The target is a VOC family protein from Actinomycetes, possibly just one domain of it.

Target sequence: MIPFDTPDPRRLARWWADRLGAEVVLDADGFFCILAVPGWSTNLGFQLVESPTAGKNRVHLDLGWDEGQEREQGVAAWVDAGAEHLGQRGEADFHWDTFADPDGNQFCISSAH

The site combines a helix carrying R10, R11 and R14 with strand residues E23 to A28 and F31, plus D29 in a loop. The binder is an antibody Fv, numbered sequentially along each chain. Its residues are marked VH or VL, and unmarked residues belong to the target.

Starting design: VH: EVQLQQSGAELVKAGASVKLSCPASGLTISNFEMHWVKQRPEQGLEWIGRIVALLDRTKFDPKFQGKATITADTSSNTAYLQLSSLTSEDTAVYYCARLYIDYLDYWGQGTTLTVSS VL: DIQMTQSSSSFSVSLGDRVTITCKATEDLKYISAWYQQKPGSAPRLLISGTSTLETGVPSRFSGSGSGKDYTLSITSLQTEDVATYYCQQFHDSSVTFGGGTKLEIK

Predicted complex (target, then binder):
Amino acid sequence: MIPFDTPDPRRLARWWADRLGAEVVLDADGFFCILAVPGWSTNLGFQLVESPTAGKNRVHLDLGWDEGQEREQGVAAWVDAGAEHLGQRGEADFHWDTFADPDGNQFCISSAH
Amino acid sequence: EVQLQQSGAELVKAGASVKLSCPASGLTISNFEMHWVKQRPEQGLEWIGRIVALLDRTKFDPKFQGKATITADTSSNTAYLQLSSLTSEDTAVYYCARLYIDYLDYWGQGTTLTVSS
Amino acid sequence: DIQMTQSSSSFSVSLGDRVTITCKATEDLKYISAWYQQKPGSAPRLLISGTSTLETGVPSRFSGSGSGKDYTLSITSLQTEDVATYYCQQFHDSSVTFGGGTKLEIK
């Protein structure tokens, strides 16, 4: 399981559940939530930390665009859902987009395939 | 399919106690909060309290402290509401519901409790 | 503690009307947790979560909006089956609080 430290486990778990098409499968009084993502071999966790460490996260999720999704439409959808688009990254034939979730955790989505 | 199949209607004398049941199927109650809601005839919804079965932790609206007891049996996947020292003010429909994040997405059909003198 | 007030306890409405039901909190909220519909003899039904997210199977004529202390449930082109009582709900400090309810009645 990959836990996120967050001041609001329920809110962040809801956001990621909506983005990943997943469900919260455990909620321990809002202190800890578990999200099961379809097709993943591990779960995401969201644990209550009132003051998470500031700065860029040292580990981030690396996601893929849905099969057949046009990149610019995908970027717009994530931004409309509350992600912050930080830009397209990469060189040559390897591109990805970097985002921040509502808590500022950075993650990447690979370019359109 | 999620179902909360609440126990049938109860007719109970004033001063007695009653225990209402909320067996769940398609849902593991120990993974979530189970909440209880009261509705008197032609009245609004009143939150009674809830249980976090995993932690054996309860919380009640102050109005129901000492009146209501909420328990859960994880082996039968059932939540319970017990009401003590019944009065005519306890005549109501009682709902159980699952909390999903911060809202109640699945509701039982309700149990009608009638308290007679 | 947060209280939720629905200022109108009932409305007389006509079919096809646009109906707006309001819910006011005693403190600023980031969002309200839910709106429910309840018909006589039935349990409440979740319509909307998180101010504006429509529950699966709820007709698109329902919508939710609001910010701060003021939240609304709107029904465009009222249908016969929309005659019910509507409740707002907030979740705060592990507690659930309901508004007093707003009943719709056909003229």
């Amino acid at each position: 399981m990959i836990p996120f430290d967050t001041p609001d486990p329920r809110r962040l778990a809801r956001w990621w559940a909506d983005r990943l098409g997943a469900e919260v499968v455990l909620d321990a009084d809002g202190f800890f939530c578990i999200l099961a993502v379809p097709g993943w071999s591990t779960n995401l966790g969201f644990q209550l930390v009132e003051s998470p460490t500031a700065g860029k996260n040292r580990v981030h999720l690396d996601l893929g665009w849905d099969e057949g999704q046009e990149r610019e439409q995908g970027v717009a959808a994530w931004v409309d859902a509350g992600a912050e688009h930080l830009g397209q990254r990469g060189e040559a034939d390897f591109h990805w987009d970097t985002f921040a979730d509502p808590d500022g955790n950075q993650f990447c989505i690979s370019s359109a395939h | 399919e999620v179902q909360l199949q609440q126990s049938g209607a109860e007719l109970v004398k004033a001063g007695a106690s009653v225990k209402l049941s909320c067996p769940a199927s398609g849902l593991t109650i120990s993974n979530f909060e189970m909440h209880w809601v009261k509705q008197r005839p032609e009245q609004g919804l009143e939150w009674i309290g809830r249980i976090v079965a995993l932690l054996d932790r309860t919380k009640f609206d102050p109005k129901f402290q000492g009146k209501a007891t909420i328990t859960a049996d994880t082996s039968s996947n059932t939540a319970y509401l017990q009401l003590s020292s019944l009065t005519s003010e306890d005549t109501a429909v009682y709902y159980c519901a699952r909390l999903y994040i911060d809202y109640l997405d699945y509701w039982g059909q309700g149990t009608t409790l009638t308290v007679s003198s | 503690d947060i209280q939720m007030t629905q200022s109108s306890s009932s409305f007389s409405v006509s079919l096809g009307d646009r109906v707006t039901i309001t819910c006011k909190a005693t403190e600023d909220l980031k969002y309200i947790s839910a709106w429910y519909q309840q018909k006589p003899g039935s349990a409440p039904r979740l319509l909307i979560s998180g101010t504006s997210t429509l529950e699966t199977g709820v007709p698109s004529r329902f919508s939710g909006s609001g910010s701060g202390k003021d939240y609304t449930l709107s029904i465009t082109s009222l249908q016969t089956e929309d005659v019910a009582t509507y409740y707002c709900q907030q979740f705060h400090d592990s507690s659930v609080t309901f508004g007093g309810g707003t009943k719709l009645e056909i003229k």

Every structure and binding effect here is computed, with nothing measured. Each variant is built on the best design so far and compared with it.

The first variant pairs VH L99E with VH I101L, both in CDR-H3, and is predicted to bind far worse. VH L99 only grazes R10, while VH I101 lies against R10, R14 and V24 and hydrogen-bonds to R10 through its backbone. The variant has no reliable pose, so neither replacement can be singled out.

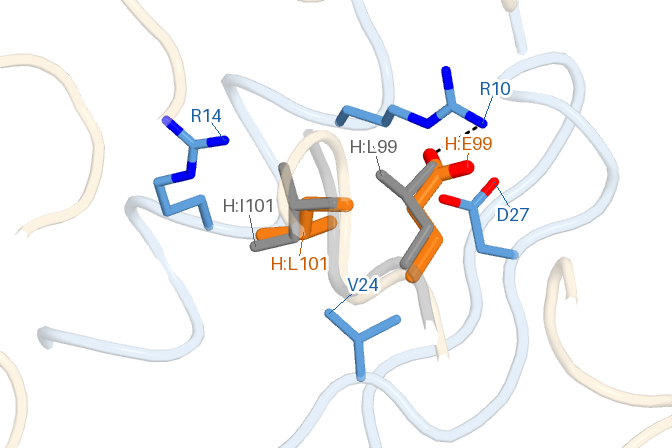
VH L99E and VH I101L near R10, R14 and V24, with old side chains gray, new ones orange and target residues blue. Only one of the repeated predictions is pictured each time, with dashes for its possible hydrogen bonds; some don't hold up in repeat predictions, and the text doesn't count them.

With VH E33S in CDR-H1 and VL S94N in CDR-L3, the modelled interaction gets stronger. VH E33 forms a salt bridge with R10 but also sits near the like charge of D29; serine drops both and just brushes D27. VL N94 keeps the serine's hydrogen bond to D29 and adds one to R10, and VH L55 gains contact with F31. Neutral polar groups may suit this spot between opposite charges. Both replacements carry forward.

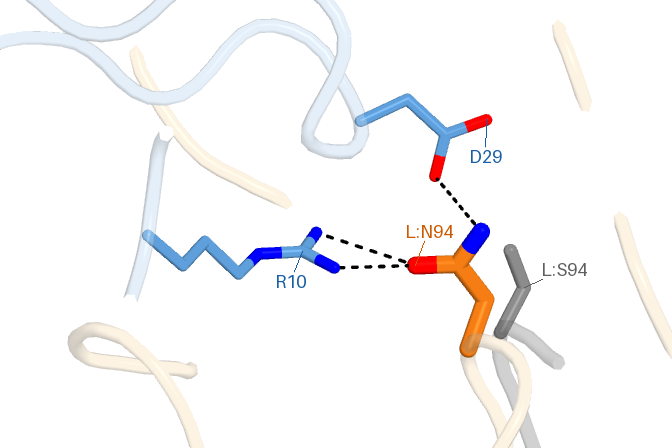
VL S94N beside R10 and D29.

VH N31S, in CDR-H1, is expected to hurt. Both side chains rest against L26, and the backbone hydrogen bond with D27 survives, so the contacts don't explain the loss.

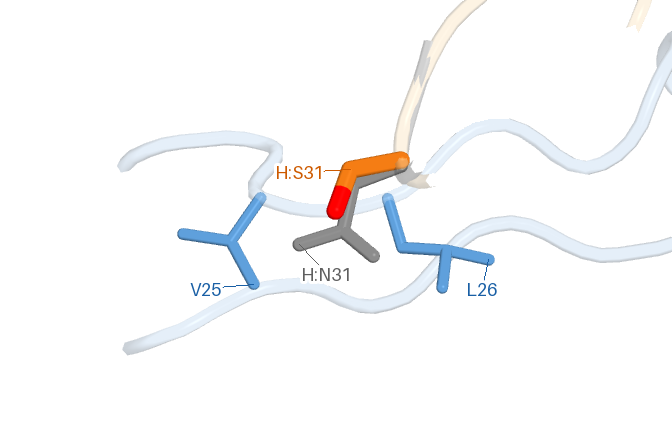
VH N31S with V25 and L26.

Combining VH R57Y in CDR-H2 with VH I101F is predicted to weaken binding greatly. VH R57 forms a salt bridge with D29 and leans on F31, while VH I101 fits against R14 and V24. Tyrosine cannot supply the charge, and phenylalanine may be too bulky, but no dependable pose emerges to check either idea.

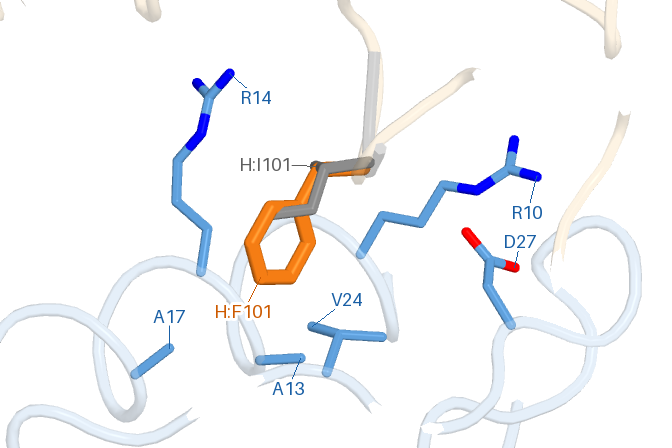
VH I101F among R10, R14, V24 and neighboring residues.

VL Y31F, in CDR-L1, leaves predicted binding about the same and is not kept. A glancing contact with R14 becomes fuller without the hydroxyl, to no evident benefit.

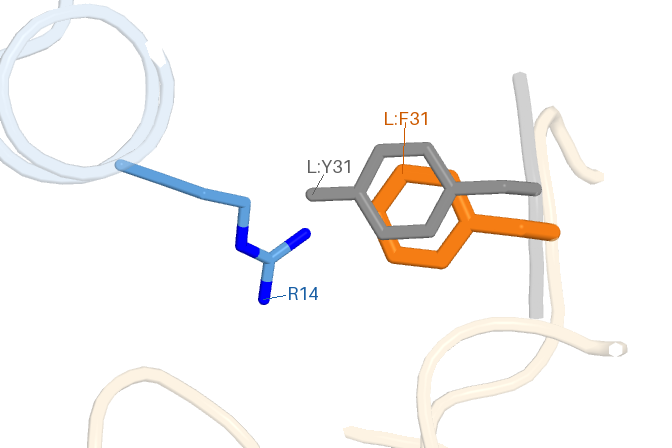
VL Y31F next to R14.

In CDR-L2, VL G50D makes no real difference to the modelled interaction. The glycine skims R14, whereas aspartate forms a salt bridge with R11. Exposed charge pairs often gain little over their interactions with water, which may apply here. Glycine stays.

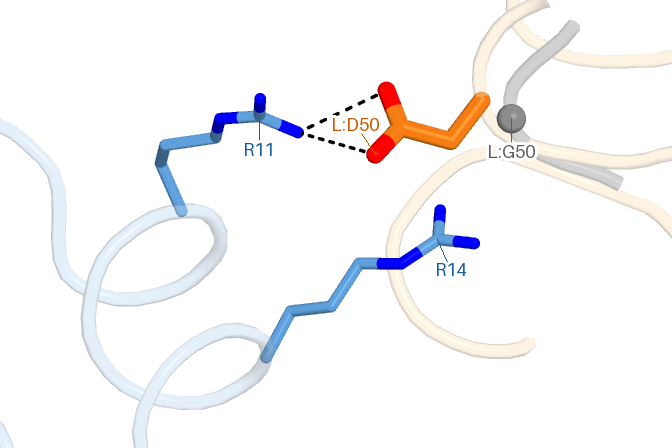
VL G50D with R11 and R14.

VH F32I, in CDR-H1, is predicted to bind much worse. The phenylalanine lies along V24, V25 and L26, and with isoleucine the complex cannot be placed reliably. Hydrophobicity alone seems insufficient, perhaps because a branched chain cannot cover the strand as the flat ring does.

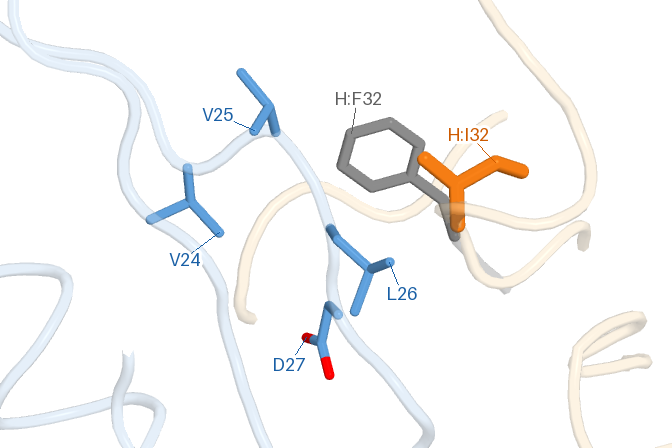
VH F32I along V24 to D27.

Predicted binding holds level with VH V52Y in CDR-H2. Valine contacts D29, tyrosine reaches A28 as well, and VH F32 picks up D27. However, VH L54 loses L26 and VH L55 loses A28 and F31. The ring appears to gain contact at its neighbors' expense, and it is not adopted.

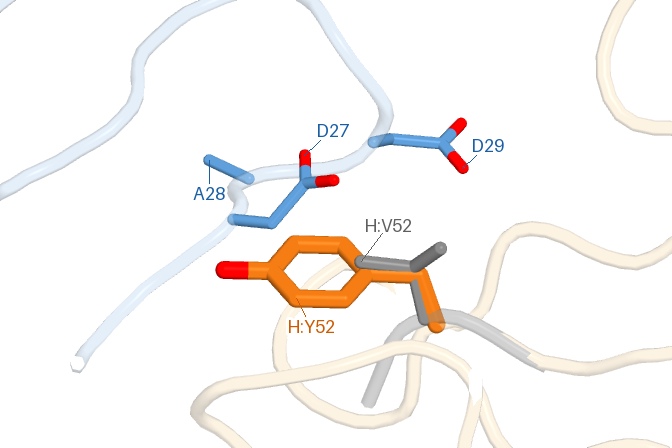
VH V52Y beside D27, A28 and D29.

Together, VH I101L and VL E55H in CDR-L2 are expected to help. Leucine keeps the contacts with R14 and V24 and nestles against R10, though the backbone hydrogen bond to R10 goes. VL position 55 has no steady target contact either way. A better fit of leucine is plausible, but the pair is not separated, and both carry forward. The result also points to VH L99E as the likelier problem in the first variant.

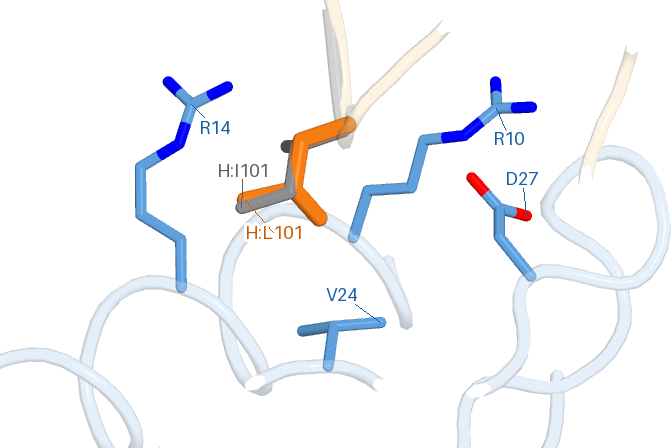
VH I101L among R10, R14, V24 and D27.

The modelled interaction gets far weaker with VH F32Y plus VH R57K. Tyrosine retains V25 but loses V24 and L26. Lysine only brushes D29 and F31, without arginine's salt bridge, and VH L55 also loses F31. Both replacements look conservative, yet an added hydroxyl or the loss of a broad guanidinium group can spoil a close fit.

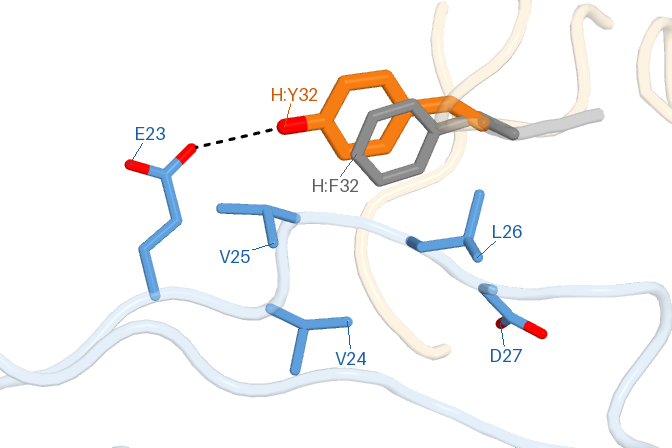
VH F32Y against E23 to D27.

VH L101V is predicted to weaken binding sharply. Valine still touches R10 and V24 but no longer R14, suggesting that this position needs enough length to span helix and strand.

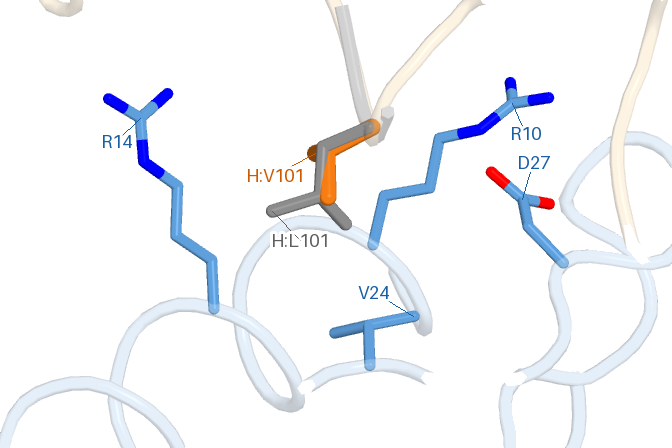
VH L101V with R10, R14 and V24.

Pairing VH Y100N with VH D102A, both in CDR-H3, is expected to hurt badly. VH Y100 covers E23 and V24 and hydrogen-bonds to the V24 backbone, while VH D102 forms a salt bridge with R14. With ring and charge both removed, no trustworthy pose remains, and either could be responsible.

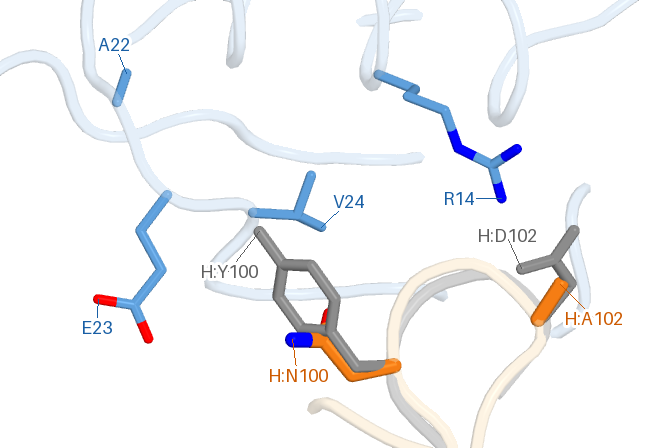
VH Y100N and VH D102A near R14, E23 and V24, with the variant laid onto the earlier design's pose.

The variant with VH D102T and VL Y31M is also predicted to bind far worse. In the best design so far, both original residues engage R14, the aspartate by a salt bridge and the tyrosine by a hydrogen bond. The new pose is uncertain, but losing these polar partners is a reasonable explanation.

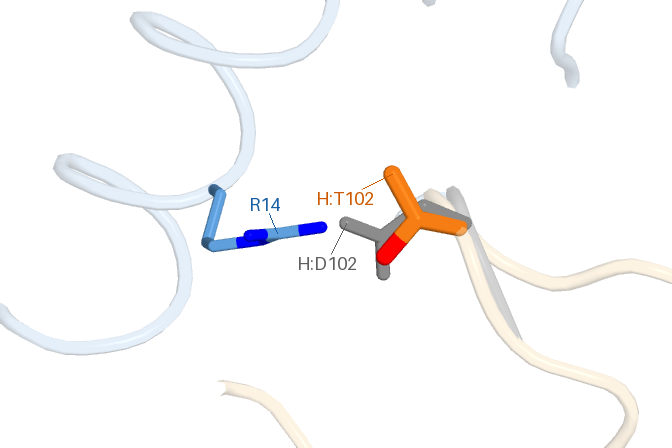
VH D102T near R14, with the variant laid onto the earlier design's pose.

Restoring two starting residues through VH L101I and VL N94S makes the modelled interaction much weaker, with no reliable pose. VH L101 contacts R10, R14 and V24, and VL N94 hydrogen-bonds to R10. The starting design accommodates both older residues, so context may matter: VH E33 is now gone, and R10 may be left short of polar partners.

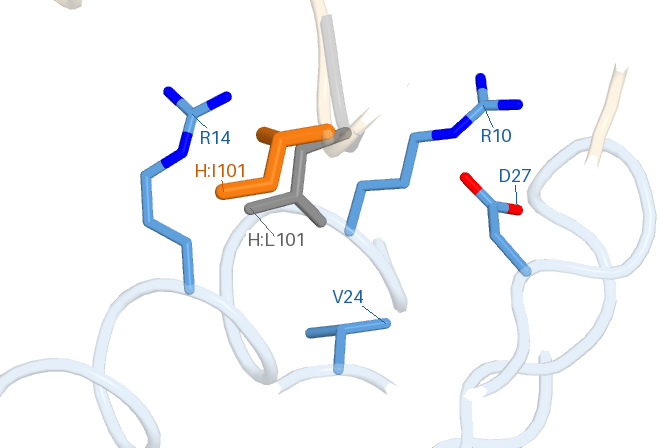
VH L101I near R10, R14 and V24, with the variant laid onto the earlier design's pose.

VL I32L, in CDR-L1, has essentially no predicted effect and is not kept. Neither side chain makes steady contact with the target.

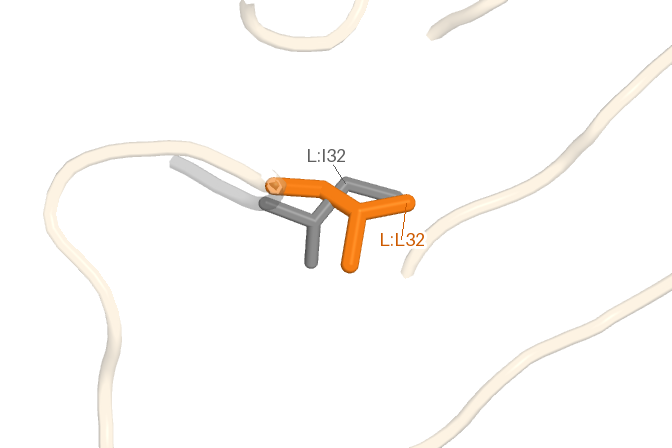
VL I32L, with no target residue close enough to draw.

VH V52S is predicted to strengthen binding. Valine sits against A28 and D29, while serine scarcely reaches D29. Meanwhile VH L55 gains D29, VH F32 gains D27, and the VH 101 backbone hydrogen bond to R10 returns. A small side chain probably lets the surrounding loops settle closer, whereas tyrosine traded one contact for another. Serine carries forward.

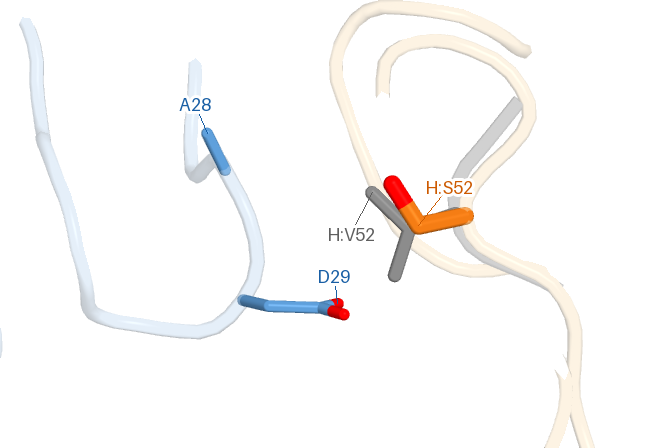
VH V52S beside A28 and D29.

With VH D102N and VL Y31F, the design is predicted to bind far worse. The salt bridge to R14 and the tyrosine's light touch on it disappear, and neither new residue holds a steady contact. The pose shifts, and VH L101 loses its hydrogen bond to R10. Since VL Y31F alone was neutral in an earlier design, the missing charge is the likelier cause.

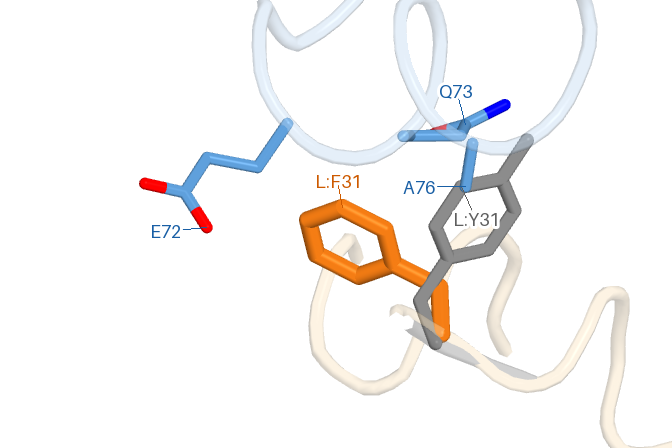
VL Y31F near E72, Q73 and A76, with the old binder laid onto the new pose.

The best design overall carries VH E33S, V52S and I101L with VL E55H and S94N. It is predicted to bind far better than the start, with a confidently modelled interface.

Final design: VH: EVQLQQSGAELVKAGASVKLSCPASGLTISNFSMHWVKQRPEQGLEWIGRISALLDRTKFDPKFQGKATITADTSSNTAYLQLSSLTSEDTAVYYCARLYLDYLDYWGQGTTLTVSS VL: DIQMTQSSSSFSVSLGDRVTITCKATEDLKYISAWYQQKPGSAPRLLISGTSTLHTGVPSRFSGSGSGKDYTLSITSLQTEDVATYYCQQFHDNSVTFGGGTKLEIK

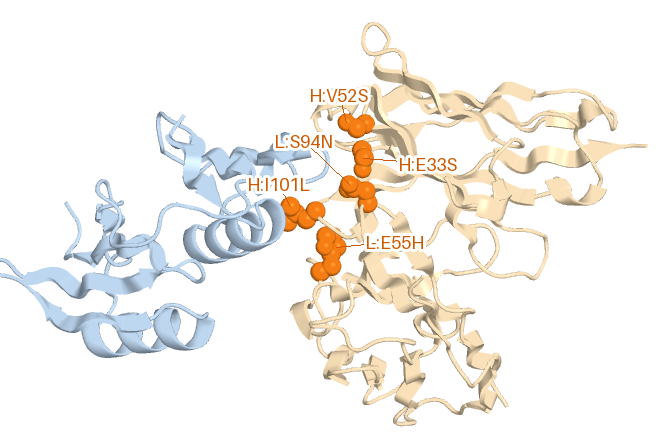
The final complex, with the target pale blue, the binder pale orange and side chains that differ from the start as orange spheres.

For this target, the predictions favor a binder that covers the strand while engaging the charges around it. Along the strand, that means phenylalanine at VH 32, asparagine at VH 31 and tyrosine at VH 100, with VH L54 and L55 covering L26, A28 and F31. Leucine at VH 101 spans R10, R14 and V24. Aspartate at VH 102 pairs with R14, and arginines at VH 50 and 57 pair with D29. Small serines at VH 33 and 52 and a neutral amide at VL 94 suit the region around R10 and D29.

The predictions argue against isoleucine at VH 32, shortening VH 101 and, on evidence from paired replacements, neutralizing VH 102, replacing VH R57 or putting an acid at VH 99. Extra bulk at VH 52 and a salt bridge from VL 50 to R11 bring no expected gain.